# Side-chain replacements in a minibinder for a CobE/GbiG domain protein

The target is a CobE/GbiG C-terminal domain-containing protein from Actinopolyspora.

Target sequence: MSDLAGVVVGLGASSGTTVAAFAEALSRLDREWPTGPVVVRAVATIDRAARSAELRAALREHSRNWVLAGTGELPLLYYPAEVLGRVSVPNPSDRVSARVGTPSVAEASCLRAAAELGDGPARLVVRKFAASGVTLAASVATGTPVVPEATVSGRGLCPLRAHRSR

Starting binder sequence: SKWDETIMSEKEVEELLKRLTGSKKESLSEDEMDEKMHELSEQGNILFGPNLDGSYMVQARKGFLQ

Predicted starting complex, target first:
């Protein structure tokens, strides 16, 4: 099984958020990537948002615009608020988080998920923003290979990928 | 990566959750499955992620599901 790198998208939204609102926010996210096309590893959110059929429908449609890591499926990871409240957010809004007691769901969820999925600490690659009532952010694990996988025989890249033990 | 990744159906996840938590129930409600998935994820050895097609991405630390 490949140790493919990729970004984790973090998401927060209130109950009742519509498919259209999610779709608009996800389209905005695609304009925020700091480099060209990214590989998406997962979406992360708070447990109550993960139950939203509207979110799942919007992700099903929008993920057609993404290159997906791993098995080619898009997992939706979710965490209770208690877990997300313990995540250190590595940006100036840490003081805001201390005043309100909980970091952004979008930033906390993607940082937590990237740290769990990767071989090192996580960092934000898209700072949180809000669009249409949806908050989004994105992260990577810092130990993730930066060079895309290529077959040694086919594309001339990537003896850099670490081998997995089974 | 420290994880082994697999795809499971909802039924397979339900049976896995019952085994890992020792539940004797015949079936688990959606809320019970969510609760058990969160409980196990907090332990740091397994993660559950519903995929868009209704299957689950299940990631377990190497050796955890043996």
């Amino acid at each position: 099984m490949s140790d493919l790198a990729g970004v984790v998208v973090g998401l927060g939204a209130s109950s009742g958020t519509t498919v259209a609102a999610f779709a608009e926010a996800l389209s905005r996210l695609d304009r925020e990537w700091p480099t060209g096309p990214v590989v998406v590893r997962a979406v992360a959110t708070i447990d109550r948002a993960a139950r939203s059929a509207e979110l799942r429908a919007a992700l099903r449609e929008h993920s057609r615009n993404w290159v997906l890591a791993g098995t080619g499926e898009l997992p939706l990871l979710y965490y209770p608020a208690e877990v997300l409240g313990r995540v250190s957010v590595p940006n100036p809004s840490d003081r805001v988080s201390a005043r309100v007691g909980t970091p952004s769901v979008a930033e906390a969820s993607c940082l937590r998920a990237a740290a769990e999925l990767g071989d090192g600490p996580a960092r934000l690659v898209v700072r949180k923003f809000a669009a249409s009532g949806v908050t989004l952010a994105a992260s990577v694990a810092t130990g993730t290979p930066v060079v895309p996988e290529a077959t040694v025989s086919g594309r001339g890249l990537c003896p850099l990928r670490a081998h997995r033990s089974r | 990566s420290k994880w082994d990744e697999t795809i499971m159906s909802e039924k397979e996840v339900e049976e896995l959750l019952k085994r890992l938590t020792g539940s004797k129930k015949e079936s688990l409600s959606e809320d019970e499955m969510d609760e058990k998935m969160h409980e196990l994820s907090e332990q740091g050895n397994i993660l559950f992620g519903p995929n868009l097609d209704g299957s689950y991405m299940v990631q377990a630390r190497k050796g955890f599901l043996q």

Every structure here, and every verdict on whether binding rises, falls or holds steady, is computed rather than measured.

## Design 1: p.Phe48Asp

The replacement p.Phe48Asp, in the binder's second strand, is predicted to impair binding relative to the starting design, which remains the current lead. Phe48 only grazes target Leu77, yet with aspartate the binder cannot be placed reliably. So slight a contact explains little, and the ring may instead support the binder's own fold.

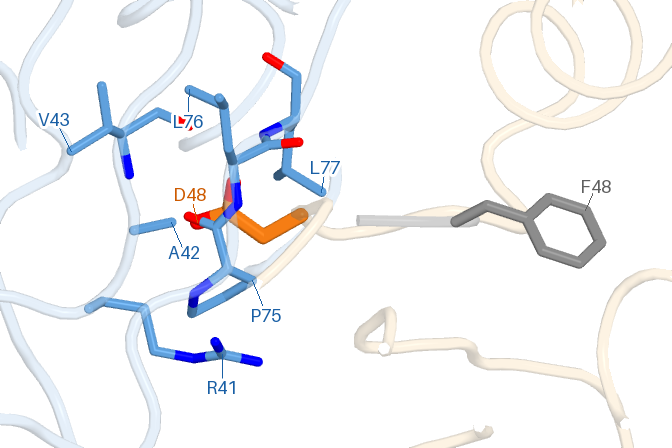
The p.Phe48Asp site, with the old side chain gray, the new one orange, and target residues including Pro75, Leu76 and Leu77 blue. Here and below, any dashes link polar atoms that lie close in one sampled model; the description keeps to bonds found in a majority of the models.

## Design 2: p.Glu42Leu

With p.Glu42Leu in its second helix, the binder underperforms in silico, and the replacement is dropped. Glu42 lies at the fringe of target Val83 and Arg86, while the leucine variant has no dependable docked position. Losing an acid near arginine might matter, but these marginal contacts do not establish a cause.

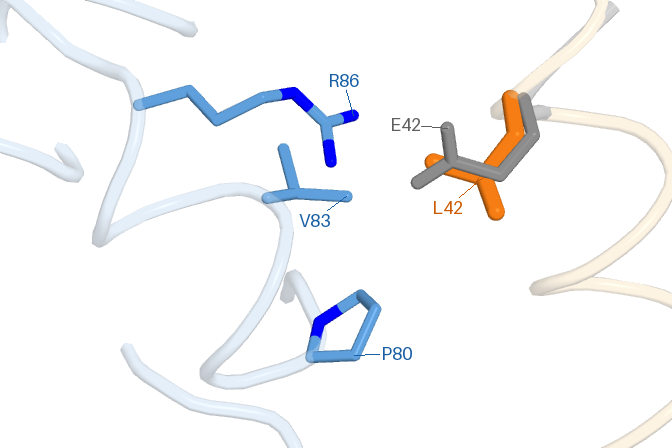
The p.Glu42Leu site beside target Pro80, Val83 and Arg86.

## Design 3: p.Gln59Arg

In the third strand, p.Gln59Arg leaves predicted binding essentially unchanged. Glutamine hardly reaches target Arg41 and Leu117, whereas arginine rests against Leu117 but brings its positive charge close to Arg41. The binder also shifts, and its Glu42 gains a salt bridge to target Arg112. Gains and repulsion may cancel, and the current lead stays.

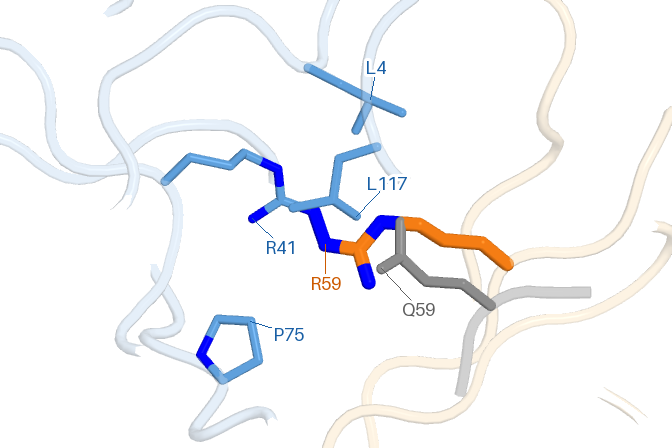
The p.Gln59Arg replacement with target Arg41, Pro75 and Leu117.

## Design 4: p.Leu52Gly

The loop replacement p.Leu52Gly gives a poorer predicted binder and is discarded. Leu52 nestles among target Arg56, Leu59, Arg60 and Leu74, with a backbone hydrogen bond to Arg60. With glycine, no convincing complex emerges. Removing the side chain probably empties a nonpolar contact site while also making the loop more flexible.

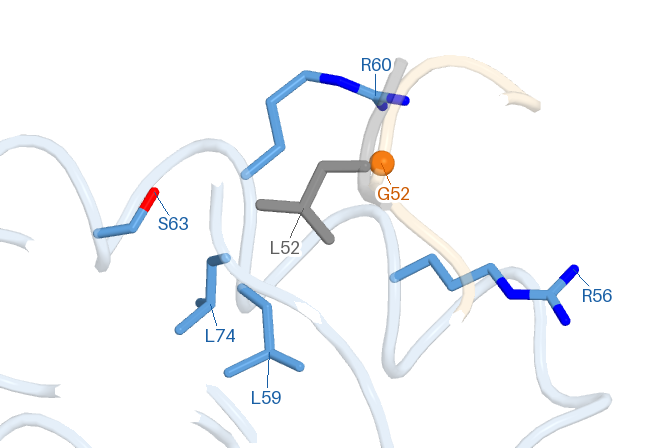
The p.Leu52Gly site among target Arg56, Leu59, Arg60 and Leu74.

## Design 5: p.Pro50Asp

The design carrying p.Pro50Asp, in the second strand, is predicted to bind far better and becomes the current lead. Pro50 packs against target Leu76 and Tyr78 and shares a main-chain hydrogen bond with Leu76. Aspartate keeps that bond and the Tyr78 contact while adding a salt bridge to target Arg56. The binder repositions, bringing its Met57 against target Glu73. The new charge pair is a likely source of the gain, though the repositioning may contribute.

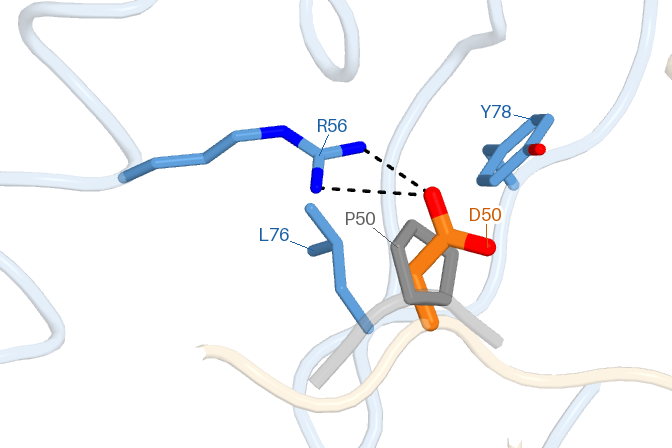
The p.Pro50Asp replacement with target Arg56, Leu76 and Tyr78.

## Design 6: p.Asn51Arg

Made on the Asp50 lead, p.Asn51Arg is computed to be strongly unfavorable and is rejected. Asn51, a loop residue, lies against target Glu73. Although arginine could in principle pair with that acid, the variant's placement becomes uncertain. The loop may depend on the compact size or backbone preferences of asparagine.

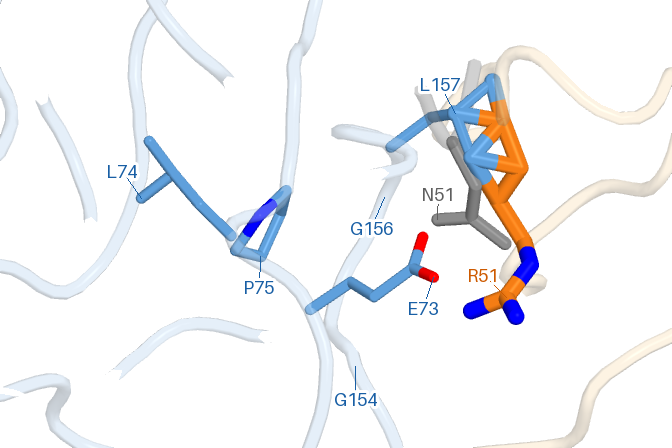
The p.Asn51Arg site near target Glu73, Leu74 and Pro75.

## Design 7: p.Asn51His

At the same position, p.Asn51His yields a much poorer predicted binder than the current lead. The defined contact of Asn51 with target Glu73 again gives way to an unreliable complex. Since both a long chain and a ring fare badly, a plausible inference is that this loop needs asparagine's shape, which often suits tight turns. Asn51 stays.

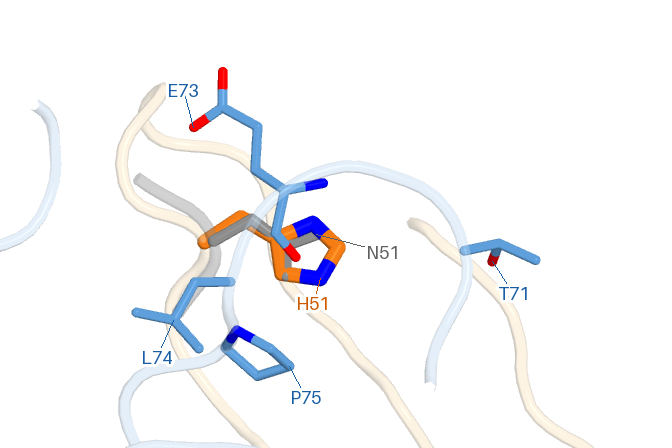
The p.Asn51His site with target Thr71, Glu73, Leu74 and Pro75.

## Design 8: p.Gln59Leu

The third-strand replacement p.Gln59Leu is predicted to improve binding greatly, and it joins Asp50 in the current lead. In the preceding lead, Gln59 hydrogen-bonds to target Arg41, and leucine exchanges this for packing against target Leu117. Binder Trp3 also gains contact with Leu117 and a hydrogen bond to the target's Glu116 backbone, while binder Met57 leaves target Thr71. Arginine reached Leu117 too, so leucine's advantage may be nonpolar contact without a repelling charge, although the two were tested on different leads.

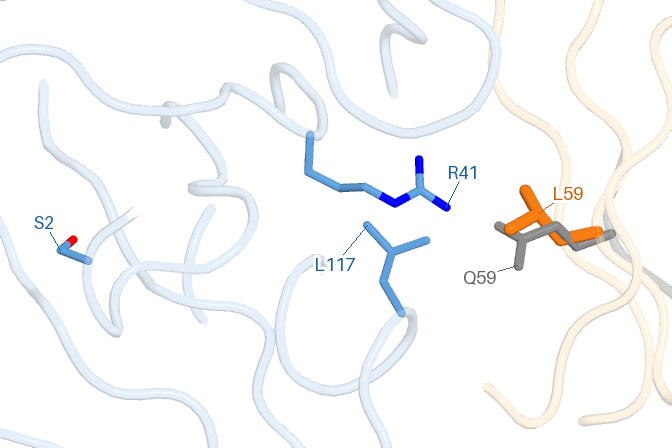
The p.Gln59Leu replacement with target Ser2, Arg41 and Leu117.

## Design 9: p.Asp34Phe

In the second helix, p.Asp34Phe is computed to be neutral and is not retained. Asp34 forms a salt bridge with target Arg51 and both touches and hydrogen-bonds to Tyr78. Phenylalanine instead packs against target Asp47, Arg51 and Tyr78, apparently a fair trade. Elsewhere, binder His38 engages Asp47, binder Asp53 escapes the like charge of target Glu73, and binder Trp3 loses a hydrogen bond to the target's Leu117 backbone.

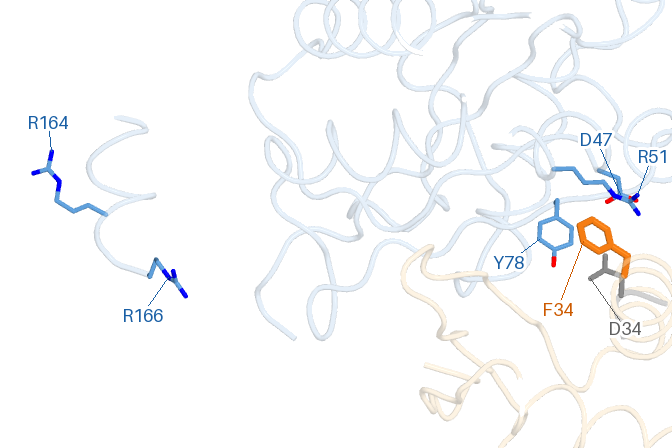
The p.Asp34Phe site beside target Asp47, Arg51 and Tyr78.

## Design 10: p.Glu42Asp

Shortening a helical side chain with p.Glu42Asp preserves predicted binding. Glu42 has no persistent target partner in the current lead. Aspartate forms a salt bridge with target Arg112, and binder His38 gains a hydrogen bond to target Asp47. Surface charge pairs often yield little because water competes for them, which may apply here. Glutamate is kept.

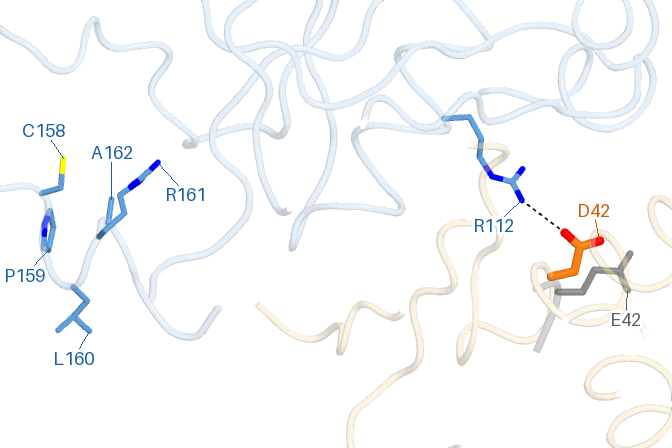
The p.Glu42Asp replacement with target Arg112 and Cys158 through Ala162.

## Design 11: p.Ser41Tyr

The binder with p.Ser41Tyr, also in the second helix, is predicted to bind worse, so serine remains. Ser41 makes no lasting target contact, whereas tyrosine presses against target Tyr79, Val83 and Glu116 and hydrogen-bonds to Arg112 and Glu116. These added contacts do not explain the loss. Crowding or the burial of charged groups could carry a hidden cost.

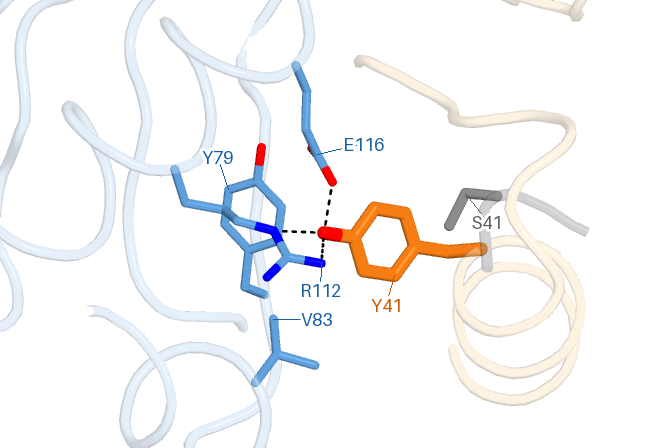
The p.Ser41Tyr site among target Tyr79, Val83, Arg112 and Glu116.

## Design 12: p.Glu42Pro

With p.Glu42Pro, the design roughly matches the current lead in silico and is not adopted. Neither residue holds a consistent target contact, though binder His38 and Asp50 gain hydrogen bonds to target Asp47 and Tyr78, respectively. Proline is uncharged and usually strains a helix, so its tolerance suggests that this lead needs no acid here. The earlier leucine result remains unexplained.

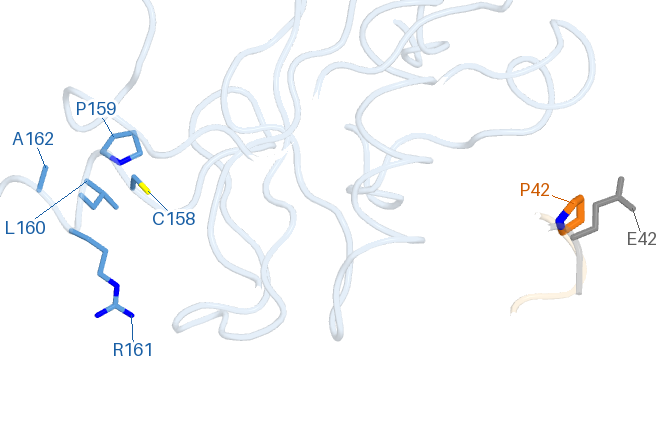
The p.Glu42Pro site with target Cys158 through Ala162.

## Design 13: p.Glu39Asp

Predicted binding is about the same after p.Glu39Asp, a conservative replacement in the second helix. Neither acid engages the target steadily, which fits the outcome. Binder Trp3 loses its packing against target Leu117 without evident penalty, and the current lead stands.

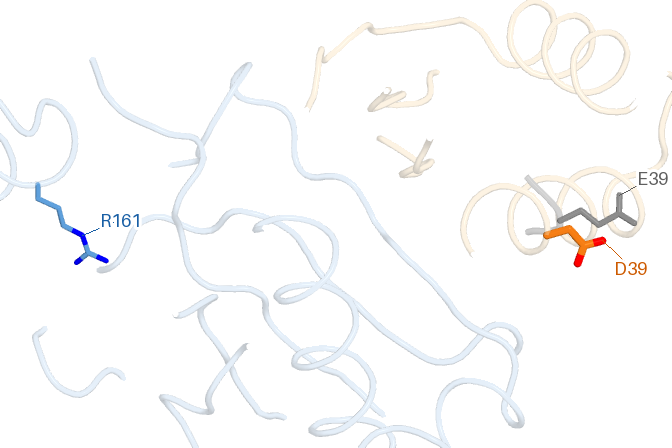
The p.Glu39Asp replacement with target Arg161.

## Design 14: p.His38Lys

One residue earlier, p.His38Lys has no clear effect on predicted binding and is set aside. Lysine keeps histidine's contact with target Pro80 and adds a salt bridge to target Asp47. Binder Asp50 gains a hydrogen bond to target Tyr78, but binder Asp34 and Leu52 lose packing against target Tyr78 and Arg56, respectively. These changes may offset one another.

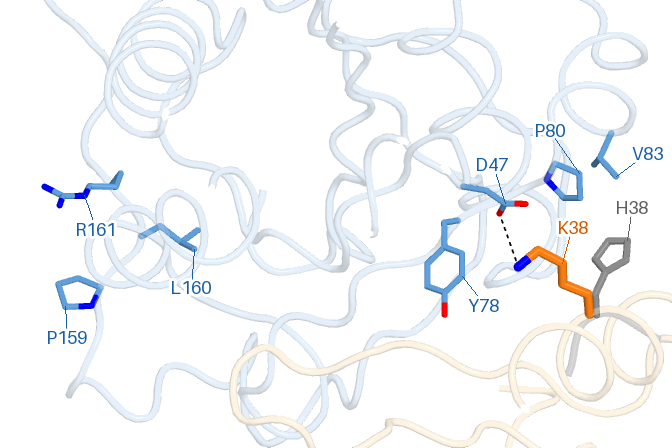
The p.His38Lys site near target Asp47, Tyr78 and Pro80.

## Design 15: p.Glu35Tyr

The second-helix replacement p.Glu35Tyr gives an equivalent predicted binder, leaving the current lead in place. Neither glutamate nor tyrosine finds a stable target partner, which probably explains why changes in both size and charge matter so little.

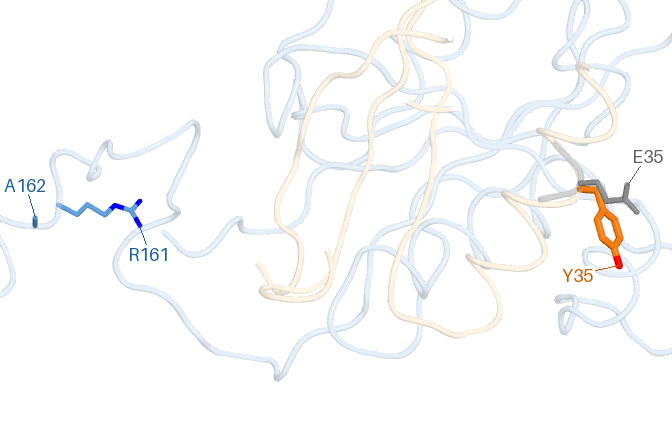
The p.Glu35Tyr replacement with target Arg161 and Ala162.

## Design 16: p.Lys2Glu

Reversing a charge near the binder's amino terminus, p.Lys2Glu is neutral in silico and is not kept. Lys2 hydrogen-bonds to the backbone of target Gly118 and leans on Asp119, while glutamate only brushes Asp119. Binder His38 meanwhile gains packing and a hydrogen bond with target Asp47. The lysine's contacts appear dispensable.

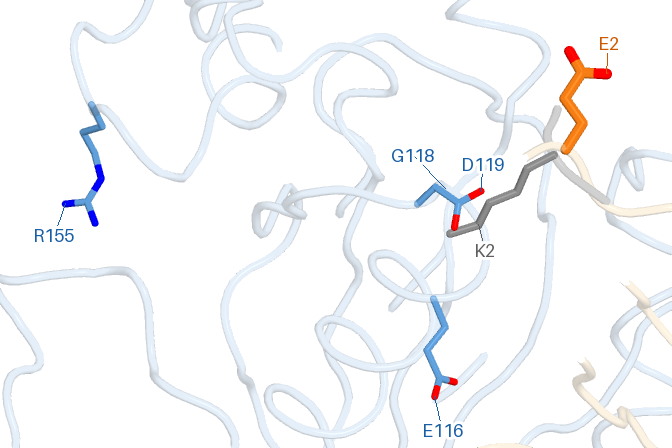
The p.Lys2Glu site beside target Glu116, Gly118 and Asp119.

## Design 17: p.Leu59Trp

The design with p.Leu59Trp, in the third strand, outperforms the current lead in silico and takes its place. Leucine packs against target Leu117, and tryptophan keeps that contact while extending to target Pro75 and Leu77. Binder His38 also gains its hydrogen bond to target Asp47, but that bond appears in several neutral designs. Broader coverage of a nonpolar patch is therefore the likelier explanation.

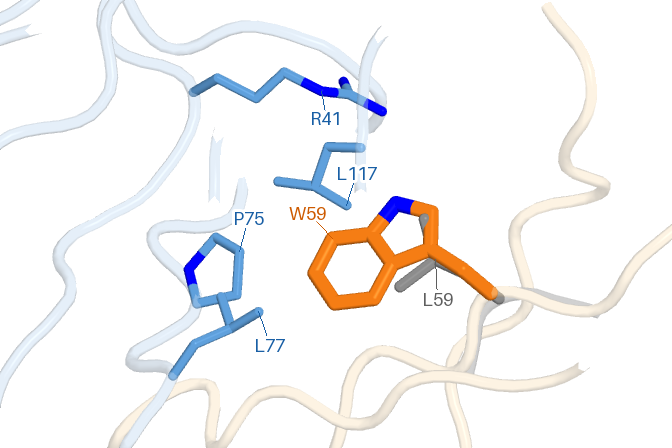
The p.Leu59Trp replacement with target Arg41, Pro75, Leu77 and Leu117.

## Design 18: p.Lys2Glu

Made on the Trp59 lead, p.Lys2Glu again leaves predicted binding about level and is not carried forward. The hydrogen bond to the target's Gly118 backbone disappears, and glutamate scarcely meets target Asp119. Binder Arg61 gains a salt bridge to Asp119, perhaps compensating.

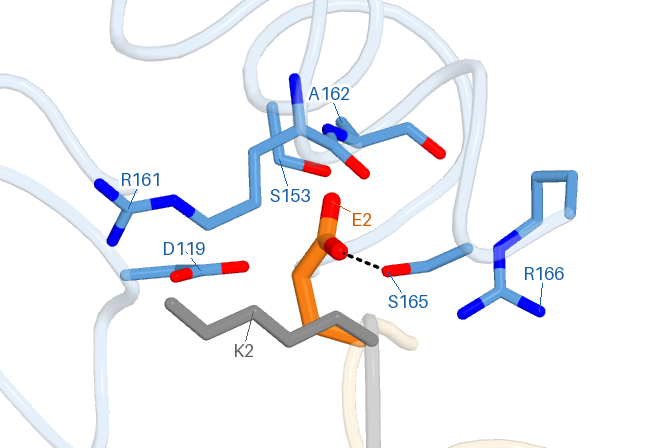
The p.Lys2Glu site with target residues including Asp119, Arg161 and Arg166.

## The final design

The best design overall carries p.Pro50Asp + p.Gln59Trp. It is a far better predicted binder than the starting design, and its interface is modelled with confidence.

Final binder sequence: SKWDETIMSEKEVEELLKRLTGSKKESLSEDEMDEKMHELSEQGNILFGDNLDGSYMVWARKGFLQ

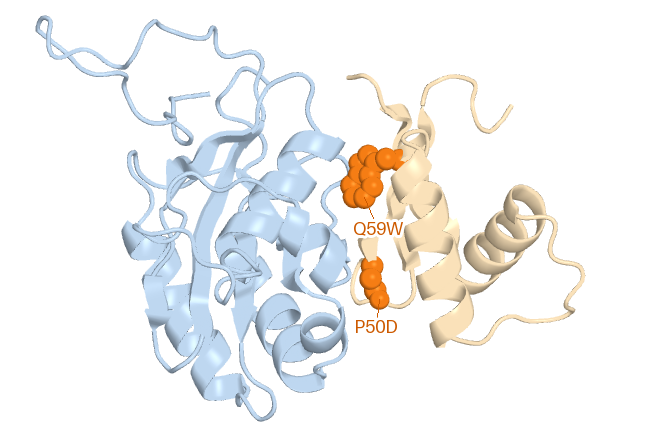
The whole final complex, with the target pale blue, the binder pale orange, and the side chains from p.Pro50Asp + p.Gln59Trp as orange spheres.

## What this target wants from a binder

The predictions favor an aspartate at binder position 50, pairing with target Arg56 while the main chain bonds to target Leu76. At position 59 they favor a large, uncharged hydrophobic side chain: leucine improves on glutamine, and tryptophan goes further, covering target Pro75, Leu77 and Leu117. They also favor keeping the binder's loop intact, with Asn51 against target Glu73 and Leu52 among target Arg56, Leu59, Arg60 and Leu76.

Around this core, the final model pairs binder acids with target arginines: Glu5 with Arg41, Asp31 with Arg51, and Glu42 with Arg86 and Arg112. Binder Trp3, Ile7, Leu47 and Met57 add packing. Of these peripheral residues only Glu42 was varied, with mixed results, so their individual importance is uncertain. Binder positions 2, 34, 35, 38 and 39 tolerate the replacements tried, without predicted gain.

The predictions disfavor arginine or histidine at binder position 51, glycine at 52, aspartate at 48, tyrosine at 41 and, at least in the starting design, leucine at 42. Extra contacts along the binder's second helix bring no computed benefit in these designs. What the predictions reward is a preserved loop flanked by an acid facing target Arg56 and a broad nonpolar side chain beside target Leu117.